Scientist: The target is thioredoxin from Bacteroidota: MAEFQNILQSGKLVLVDFSAEWCGPCKMMAPVLKEVKERLGDAVTILKVDVDRNPAAARAYEVQGVPTLVLIRSGKTLWRQSGAMPAHQLMQIIQQHS

The starting antibody Fv, numbered sequentially along each chain, is: VH: QVQLQQSGPELVRPGASVKMSCKASGYDITDYEMHWVKQRPGQALEWIGMIDDFYELLTLNQKFRGKATLNVDKSSNTAYMQLSSLTSEDSAVYYCARGYSRLEYWGQGTTLTVSS VL: DIQMTQSPASLSASVGETVTITCRASENIGKILTWYQQKQGKSPQLLVYNADNLAEGVPSRFSGSGSGTQFSLKINSLQPEDFGGYFCQHATEDHMTFGGGTKLEVK

This is the structural model for those sequences.
């Protein structure tokens, strides 16, 4: 919790993937996030939050379904979307906010 | 098919260090958290910590700070745990396991015996 | 840290009997409670997750229940392969806690 909040307040562009082990579509996001990280490098910090282990964070960001992606800088939500999405679309969104 | 293959039994003297391995097959080790668990004979499971290479997360049970060191080598798809300053209290079976809120895949365990 | 208190520590039963094992959390953990089976000399295997969901391949004679601080694992009509160890577990983002275990032995 403290480490998560420190990262969100760091001034870095942070993409949070809210996920759960029971969520089939969430498994599709692993290769997507790897491609995004490979292509964008240090331009984005990527975090995963398991909603079963961290219900407080899920509640704070009003996560009602998984996967949910939230783009944050300095504690401020810049963009969010429920559902899996392809890497090229996600990279475009990240770049629009960088 | 997901498998975690752990290194073989170790017999070491007190004060030494040991490094044990957990080779993942059937998936990319950087896609999931890897946990380590200790079990002394006839005793309960005890969580040591976890590492997630992709998300750059490393968390240790405070009891094992300074005792255990966790690493991942993605080129060999293998997780490692090093235990230092061994005592007889470290004699146990050590498991690696993959999961988050639940540990779905377990290695077969590495038996460590610390004996003078 | 959250404490998990499991009871009984050991239990003797015969094939065909129904048994119940309990697990108590020191604070409210919702339904984030996992059960494992561990046969002697083997690694643990997942049985139940989120208190009441059977893992893939687990026979329907196993069932989990509970929420908050009180949880149960029930095994109906015990089979010879059901004897062994059972552990409950809870995880947070920064810690994982196991119950003390229950050894289920043939009477």
């Amino acid at each position: 919790m403290a480490e998560f909040q420190n990262i969100l307040q760091s001034g870095k562009l942070v993409l949070v993937d809210f996920s759960a082990e029971w969520c089939g579509p969430c498994k599709m996001m692993a290769p997507v996030l790897k491609e995004v990280k490979e292509r964008l490098g240090d331009a984005v910090t990527i975090l995963k939050v398991d909603v079963d282990r961290n219900p407080a964070a899920a509640r704070a960001y009003e996560v009602q379904g998984v996967p949910t992606l939230v783009l944050i800088r300095s504690g401020k939500t810049l963009w969010r979307q429920s559902g899996a999405m392809p890497a090229h679309q996600l990279m475009q969104i990240i770049q629009q906010h960088s | 098919q997901v498998q975690l293959q752990q290194s073989g039994p170790e017999l070491v003297r007190p004060g030494a260090s040991v490094k044990m391995s957990c080779k993942a097959s059937g998936y990319d080790i950087t896609d999931y958290e890897m946990h380590w668990v200790k079990q002394r004979p006839g005793q309960a499971l005890e969580w040591i910590g976890m590492i997630d290479d992709f998300y750059e997360l490393l968390t240790l049970n405070q009891k094992f700070r300074g005792k255990a060191t966790l690493n991942v080598d993605k080129s060999s798809n293998t997780a490692y745990m090093q235990l230092s300053s061994l005592t007889s209290e470290d004699s146990a079976v050590y498991y690696c396991a993959r999961g988050y809120s639940r540990l779905e895949y377990w290695g077969q365990g590495t038996t460590l015996t610390v004996s003078s | 840290d959250i404490q998990m208190t499991q009871s009984p520590a050991s239990l003797s039963a015969s094939v065909g009997e129904t048994v119940t094992i309990t697990c108590r959390a020191s604070e409210n953990i919702g339904k984030i409670l996992t059960w494992y089976q561990q046969k002697q000399g083997k690694s643990p295997q997942l049985l139940v997750y989120n208190a009441d969901n059977l893992a893939e391949g687990v026979p329907s004679r196993f069932s989990g229940s509970g929420s908050g601080t009180q949880f149960s694992l029930k095994i109906n009509s015990l089979q010879p392969e059901d004897f062994g160890g059972y552990f409950c577990q809870h995880a947070t983002e920064d810690h994982m806690t196991f119950g003390g275990g229950t050894k289920l032995e043939v009477k």

Colleague: The structures and binding changes all come from a computer model's assessment of each variant's interface, not from measurement.

Scientist: What does heavy Tyr100→Arg do?

Colleague: It is predicted to boost binding. In CDR-H3, the tyrosine lies against the target's Glu21, Lys48 and Arg53 and hydrogen-bonds to Lys48. Arginine keeps the backbone hydrogen bond to Glu21 and adds a hydrogen bond to Ser19 and a salt bridge with Asp50. The target's Lys48 now pairs with heavy Glu33 and Asp52, and heavy Tyr55 bonds to the target's Asp17, although light Glu93 loses its bond to the target's Asn54. The new charge pairs probably outweigh having arginine near the positive Lys48 and Arg53. This becomes the best design so far.

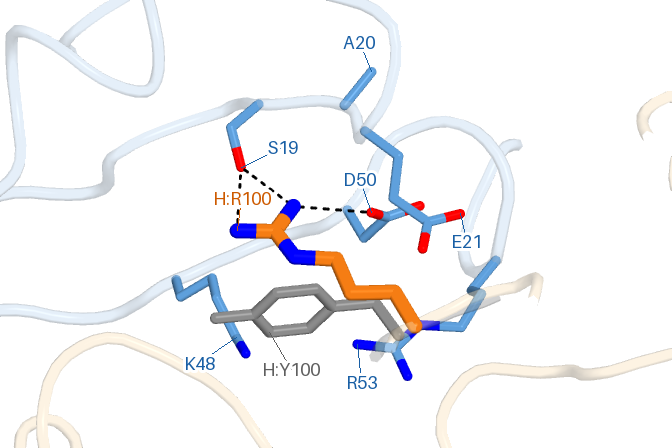
Heavy Tyr100→Arg near the target's Ser19, Glu21, Lys48, Asp50 and Arg53, with the old side chain gray, the new one orange and target residues blue. Only one of the repeated predictions is pictured each time, with dashes for its possible hydrogen bonds; the discussion ignores those that don't recur across predictions.

Scientist: With that arginine in place, what about heavy Thr30→Trp?

Colleague: Predicted binding diminishes sharply. This CDR-H1 threonine hydrogen-bonds to Lys34 on a target helix. Tryptophan removes the hydroxyl and adds a bulky ring that may not fit, but the model cannot place the mutant reliably, so that is only an inference.

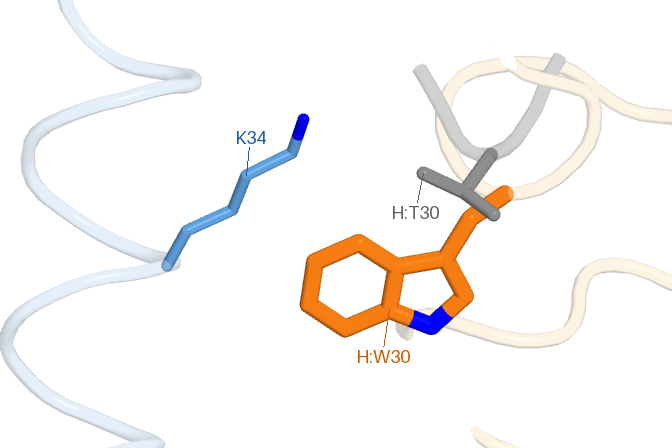
Heavy Thr30→Trp beside the target's Lys34.

Scientist: And heavy Ser101→Arg / light Ala91→Tyr?

Colleague: Together they are predicted to diminish binding greatly. Heavy Ser101 bonds through its backbone to the target's Glu21, and light Ala91 in CDR-L3 rests against the target's Arg53. Both small residues become large, so crowding is plausible, but there is no dependable structure to show it or to single out either mutation.

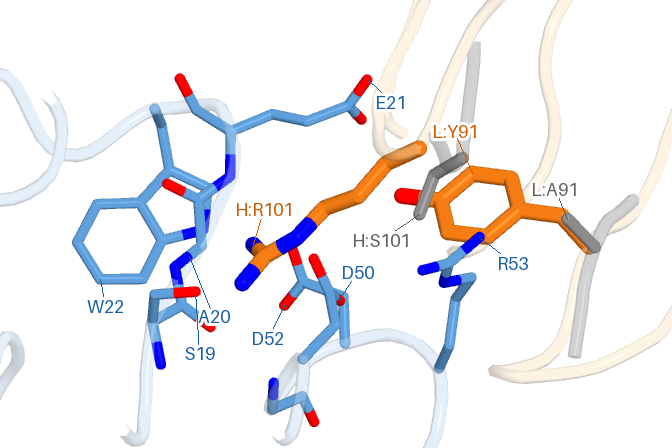
Heavy Ser101→Arg / light Ala91→Tyr laid onto the earlier design's pose, near the target's Glu21, Trp22, Asp50, Asp52 and Arg53.

Scientist: How does heavy Ser101→Lys / light Glu93→Gly fare?

Colleague: The model expects much diminished binding and settles on no clear arrangement. Lysine puts a long, positive side chain where serine sits by the target's Glu21. Glycine removes the CDR-L3 side chain lying against the target's Arg53 and Asn54, and may loosen that loop. Either could be responsible.

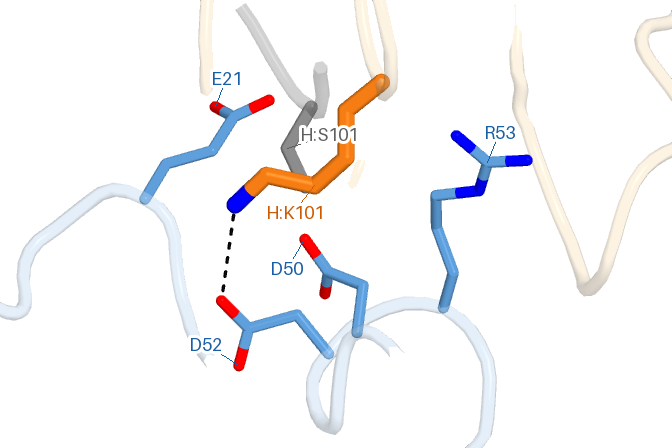
Heavy Ser101→Lys near the target's Glu21, Asp50, Asp52 and Arg53.

Scientist: What happens with heavy Asp52→Tyr / heavy Gly99→Glu?

Colleague: A large drop in binding is predicted. Tyrosine cannot form the salt bridge that heavy Asp52, in CDR-H2, makes with the target's Lys48. Heavy Gly99 only grazes the target's Glu21, and glutamate there could bring like charges together. The mutant's placement is uncertain, so neither explanation is established.

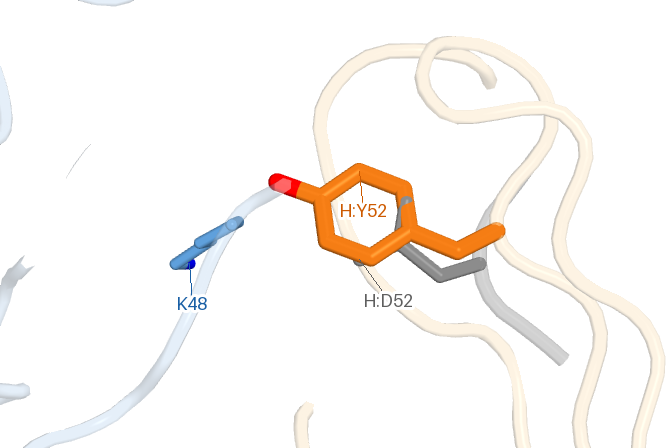
Heavy Asp52→Tyr beside the target's Lys48.

Scientist: What about heavy Arg102→Phe / light Glu93→Lys?

Colleague: This pair is predicted to boost binding. In CDR-H3, phenylalanine keeps arginine's backbone bond and packing with the target's Glu21 and also reaches Trp22, a natural partner for an aromatic ring. Light Lys93 still lies against the target's Asn54 and now forms a backbone-to-backbone hydrogen bond with Arg53, which needs no particular charge. Heavy Asp31 gains contact with the target's Ala30, while heavy Tyr55 loses its bond to Asp17. The credit cannot be divided, and both mutations join heavy Arg100 in the best design so far.

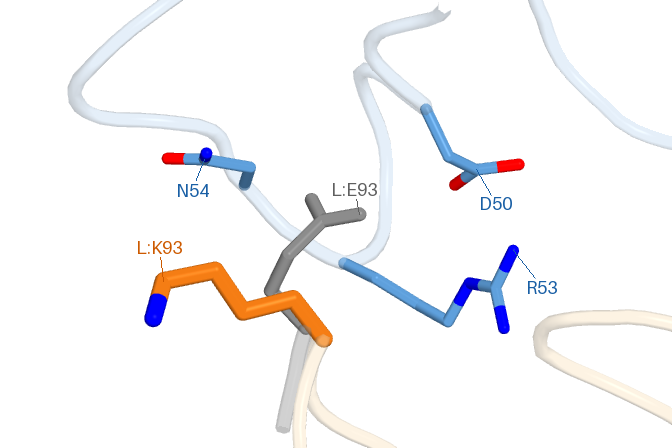
Light Glu93→Lys near the target's Asp50, Arg53 and Asn54.

Scientist: From there, what does heavy Leu57→Arg / heavy Phe102→Thr do?

Colleague: It diminishes predicted binding considerably. Heavy Leu57 in CDR-H2 only brushes the target's Lys48, whereas arginine brings a positive charge close to the target's Arg53. Threonine adds a hydrogen bond to the target's Glu21 but gives up the ring's packing on Glu21 and Trp22. Heavy Glu33 also loses its salt bridge with Lys48. Heavy Glu104 picks up contact with Trp22, but such gains apparently do not compensate.

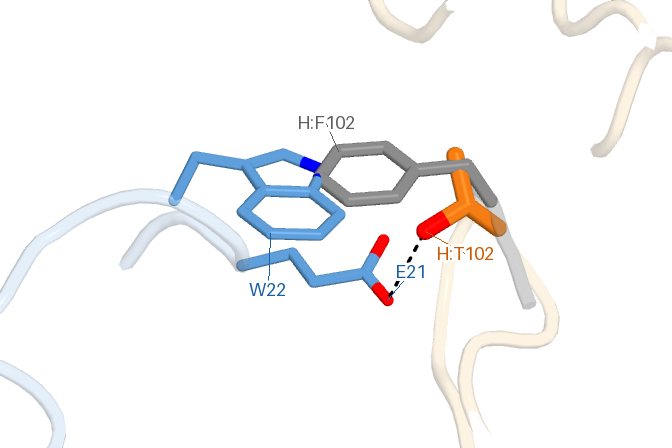
Heavy Phe102→Thr beside the target's Glu21 and Trp22.

Scientist: And heavy Asp31→Leu on its own?

Colleague: Binding is expected to diminish steeply. The CDR-H1 aspartate touches the target's Ala30 and forms a salt bridge with Lys34. Leucine touches both residues but cannot pair with the charge. With the other contacts unchanged, the salt bridge looks like the important part.

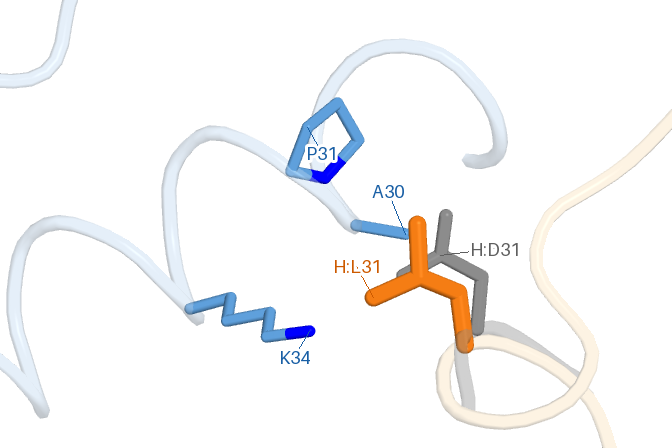
Heavy Asp31→Leu near the target's Ala30, Pro31 and Lys34.

Scientist: How about heavy Tyr55→Gln / heavy Phe102→His?

Colleague: The prediction is greatly diminished binding. Heavy Tyr55 in CDR-H2 lies along a target strand, over Ile46, Leu47 and Lys48. Glutamine hydrogen-bonds to the Lys48 backbone but leaves Ile46. Histidine loses Trp22 and the backbone bond to Glu21, which it now scarcely reaches. The antibody shifts, breaking the links from heavy Thr30 to the target's Lys34 and from heavy Glu33 to Lys48. Less hydrophobic packing at either position may be the cause.

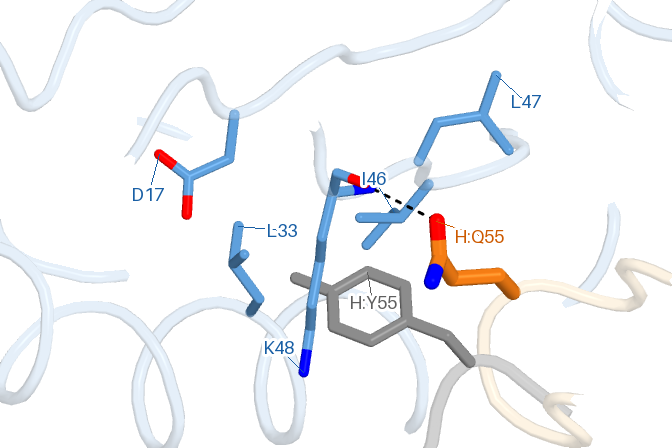
Heavy Tyr55→Gln near the target's Asp17, Leu33, Ile46, Leu47 and Lys48.

Scientist: What does the model make of heavy Asp52→Phe / heavy Arg100→Leu?

Colleague: It predicts that binding diminishes drastically. Neither hydrophobic replacement can reproduce the polar side-chain contacts: heavy Asp52 with the target's Lys48, and heavy Arg100 with its Ser19 and Asp50. Losing those is a likely reason, though no trustworthy complex emerges.

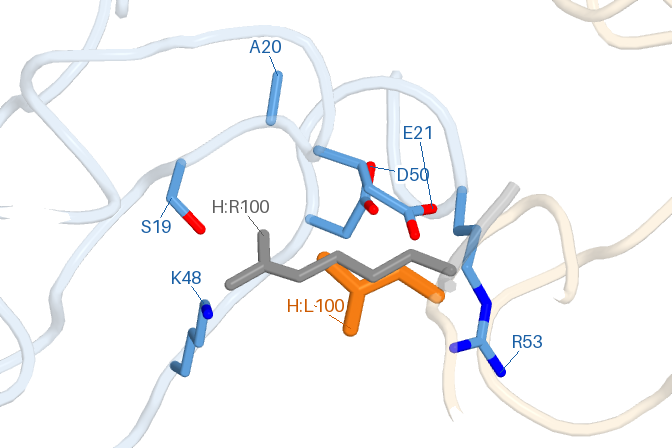
Heavy Arg100→Leu near the target's Ser19, Glu21, Lys48, Asp50 and Arg53.

Scientist: And heavy Ser101→Asp?

Colleague: That is predicted to diminish binding severely, and the mutant's position on the target is unresolved. Serine bonds through its backbone to the target's Glu21 and nestles against Arg53. Aspartate might pair with Arg53, but it could also repel Glu21. Mutants carrying arginine or lysine here also fare poorly, albeit with other mutations, so the site may need something small and neutral.

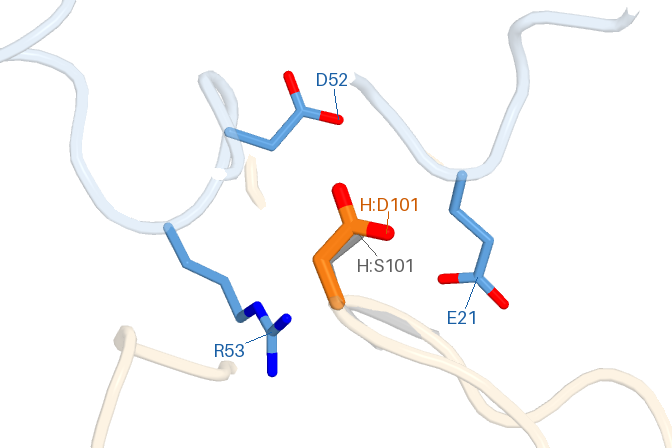
Heavy Ser101→Asp laid onto the earlier design's pose, near the target's Glu21, Asp52 and Arg53.

Scientist: What follows from heavy Asp31→Val / light Asn50→Tyr?

Colleague: Predicted binding is far weaker. Light Asn50 in CDR-L2 hardly meets the target's Trp22 and Asp52, and tyrosine gains a hydrogen bond to that aspartate. Valine, however, loses contact with the target's Ala30 and the salt bridge with Lys34. Heavy Thr30 also lets go of Lys34, and the positive heavy Lys74 ends up near it. The leucine mutant suggests that losing the aspartate could be enough, so the tyrosine's own effect remains unknown.

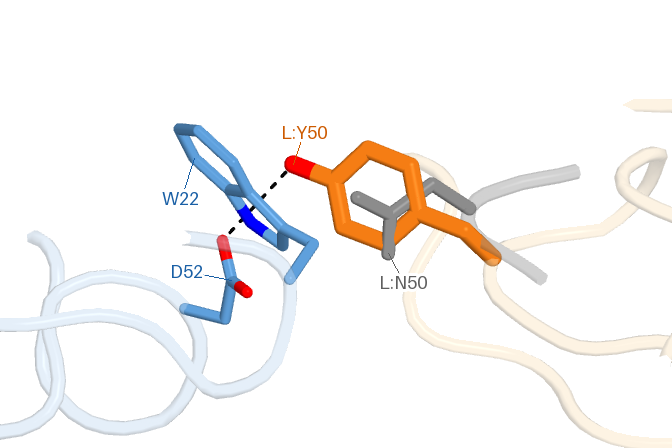
Light Asn50→Tyr beside the target's Trp22 and Asp52.

Scientist: What about heavy Asp52→Glu?

Colleague: It is predicted to diminish binding. The salt bridge with the target's Lys48 survives, but nearby heavy Phe54 loses contact with the target's Ile46. The longer side chain may nudge CDR-H2, although the contacts explain this result only in part.

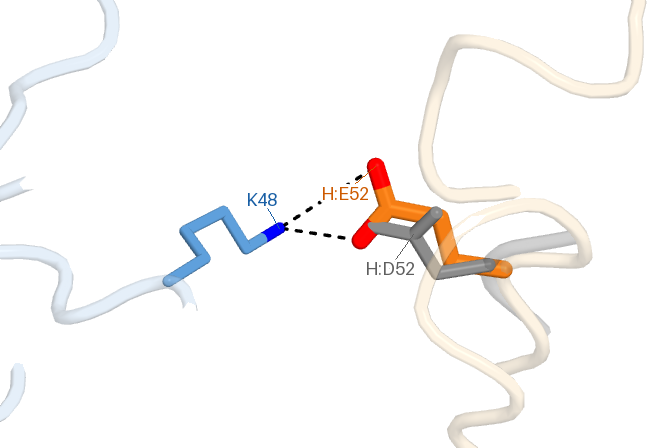
Heavy Asp52→Glu beside the target's Lys48.

Scientist: And heavy Phe54→Tyr?

Colleague: The model has binding diminishing sharply. Phenylalanine sits between helix and strand, against the target's Leu33, Lys34, Lys37 and Ile46. Tyrosine hydrogen-bonds to the Leu33 backbone but no longer packs against Leu33 or Ile46. Heavy Glu33 and Asp52 both lose their salt bridges with the target's Lys48. Accommodating a hydroxyl in this hydrophobic spot probably displaces the ring and disturbs its neighbors.

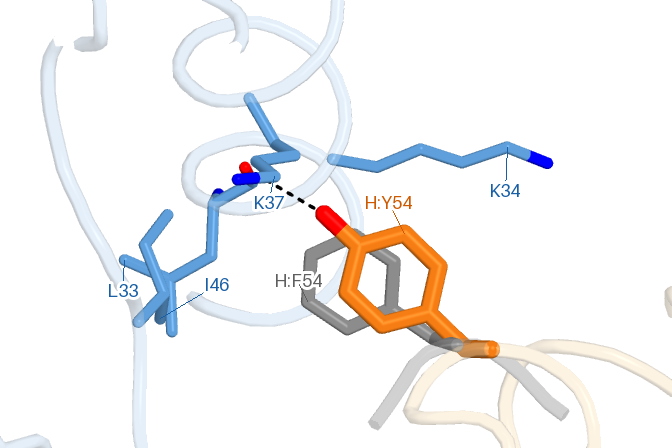
Heavy Phe54→Tyr among the target's Leu33, Lys34, Lys37 and Ile46.

Scientist: How does heavy Tyr55→Trp compare?

Colleague: Expected binding diminishes. The larger ring keeps the target's Ile46 and Lys48 and reaches Leu33 and Lys37, but leaves Leu47. New packing appears elsewhere too, including light Tyr49 on the target's Trp22. Yet heavy Glu33 and Asp52 again lose their salt bridges with Lys48, which seems to cost more than the packing returns.

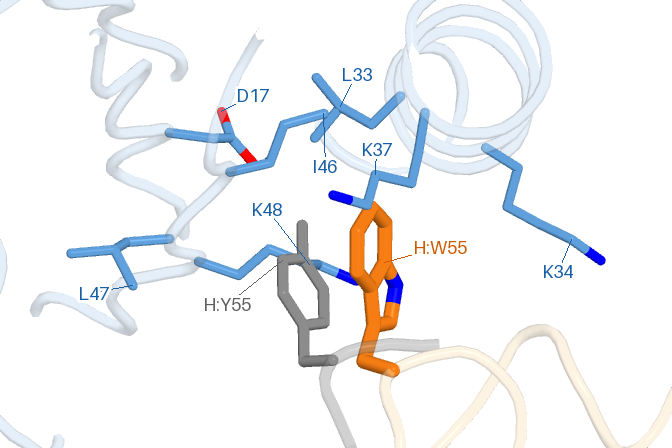
Heavy Tyr55→Trp near the target's Leu33, Lys37, Ile46, Leu47 and Lys48.

Scientist: Which design comes out best overall?

Colleague: The one with heavy Tyr100→Arg / heavy Arg102→Phe / light Glu93→Lys. It is predicted to bind far better than the starting antibody, with a confidently modelled interface. Its sequence is: VH: QVQLQQSGPELVRPGASVKMSCKASGYDITDYEMHWVKQRPGQALEWIGMIDDFYELLTLNQKFRGKATLNVDKSSNTAYMQLSSLTSEDSAVYYCARGRSFLEYWGQGTTLTVSS VL: DIQMTQSPASLSASVGETVTITCRASENIGKILTWYQQKQGKSPQLLVYNADNLAEGVPSRFSGSGSGTQFSLKINSLQPEDFGGYFCQHATKDHMTFGGGTKLEVK

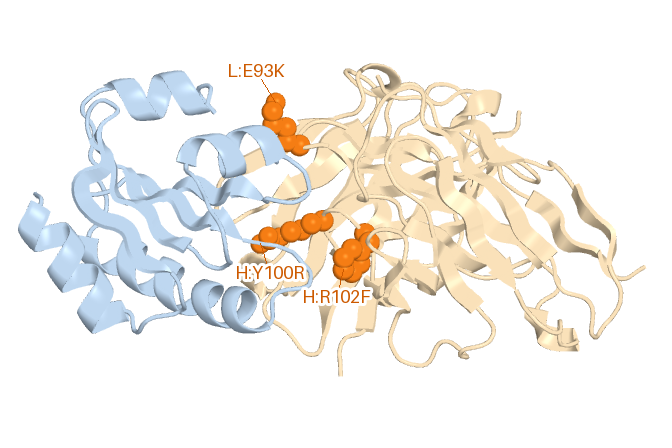
The whole final complex, with the target pale blue, the antibody pale orange and the side chains that differ from the start as orange spheres.

Scientist: So what does this target want from a binder?

Colleague: The predictions favor well-placed partners for its charges. The target's Lys34 is met by heavy Asp28, Asp31 and the hydroxyl of Thr30. Its Lys48 pairs with heavy Glu33 and Asp52, where aspartate suits better than glutamate, and heavy Glu33 also serves its Arg53. Arginine at heavy 100 reaches the target's Ser19 and Asp50.

They also favor aromatic rings of the existing size and polarity: heavy Phe54 by the target's Leu33 and Ile46, and heavy Tyr55 along the strand. The CDR-H3 backbone holds the target's Glu21, apparently best with a small, neutral residue at heavy 101. Heavy Phe102 against the target's Trp22 and light Lys93 by its Arg53 and Asn54 are supported only as a pair.

The predictions argue against replacing the paired acids with hydrophobic residues, adding bulk at heavy 30, or putting charge at heavy 101. They also disfavor gaining a hydrogen bond or extra packing at the expense of the salt bridges to the target's Lys34 and Lys48.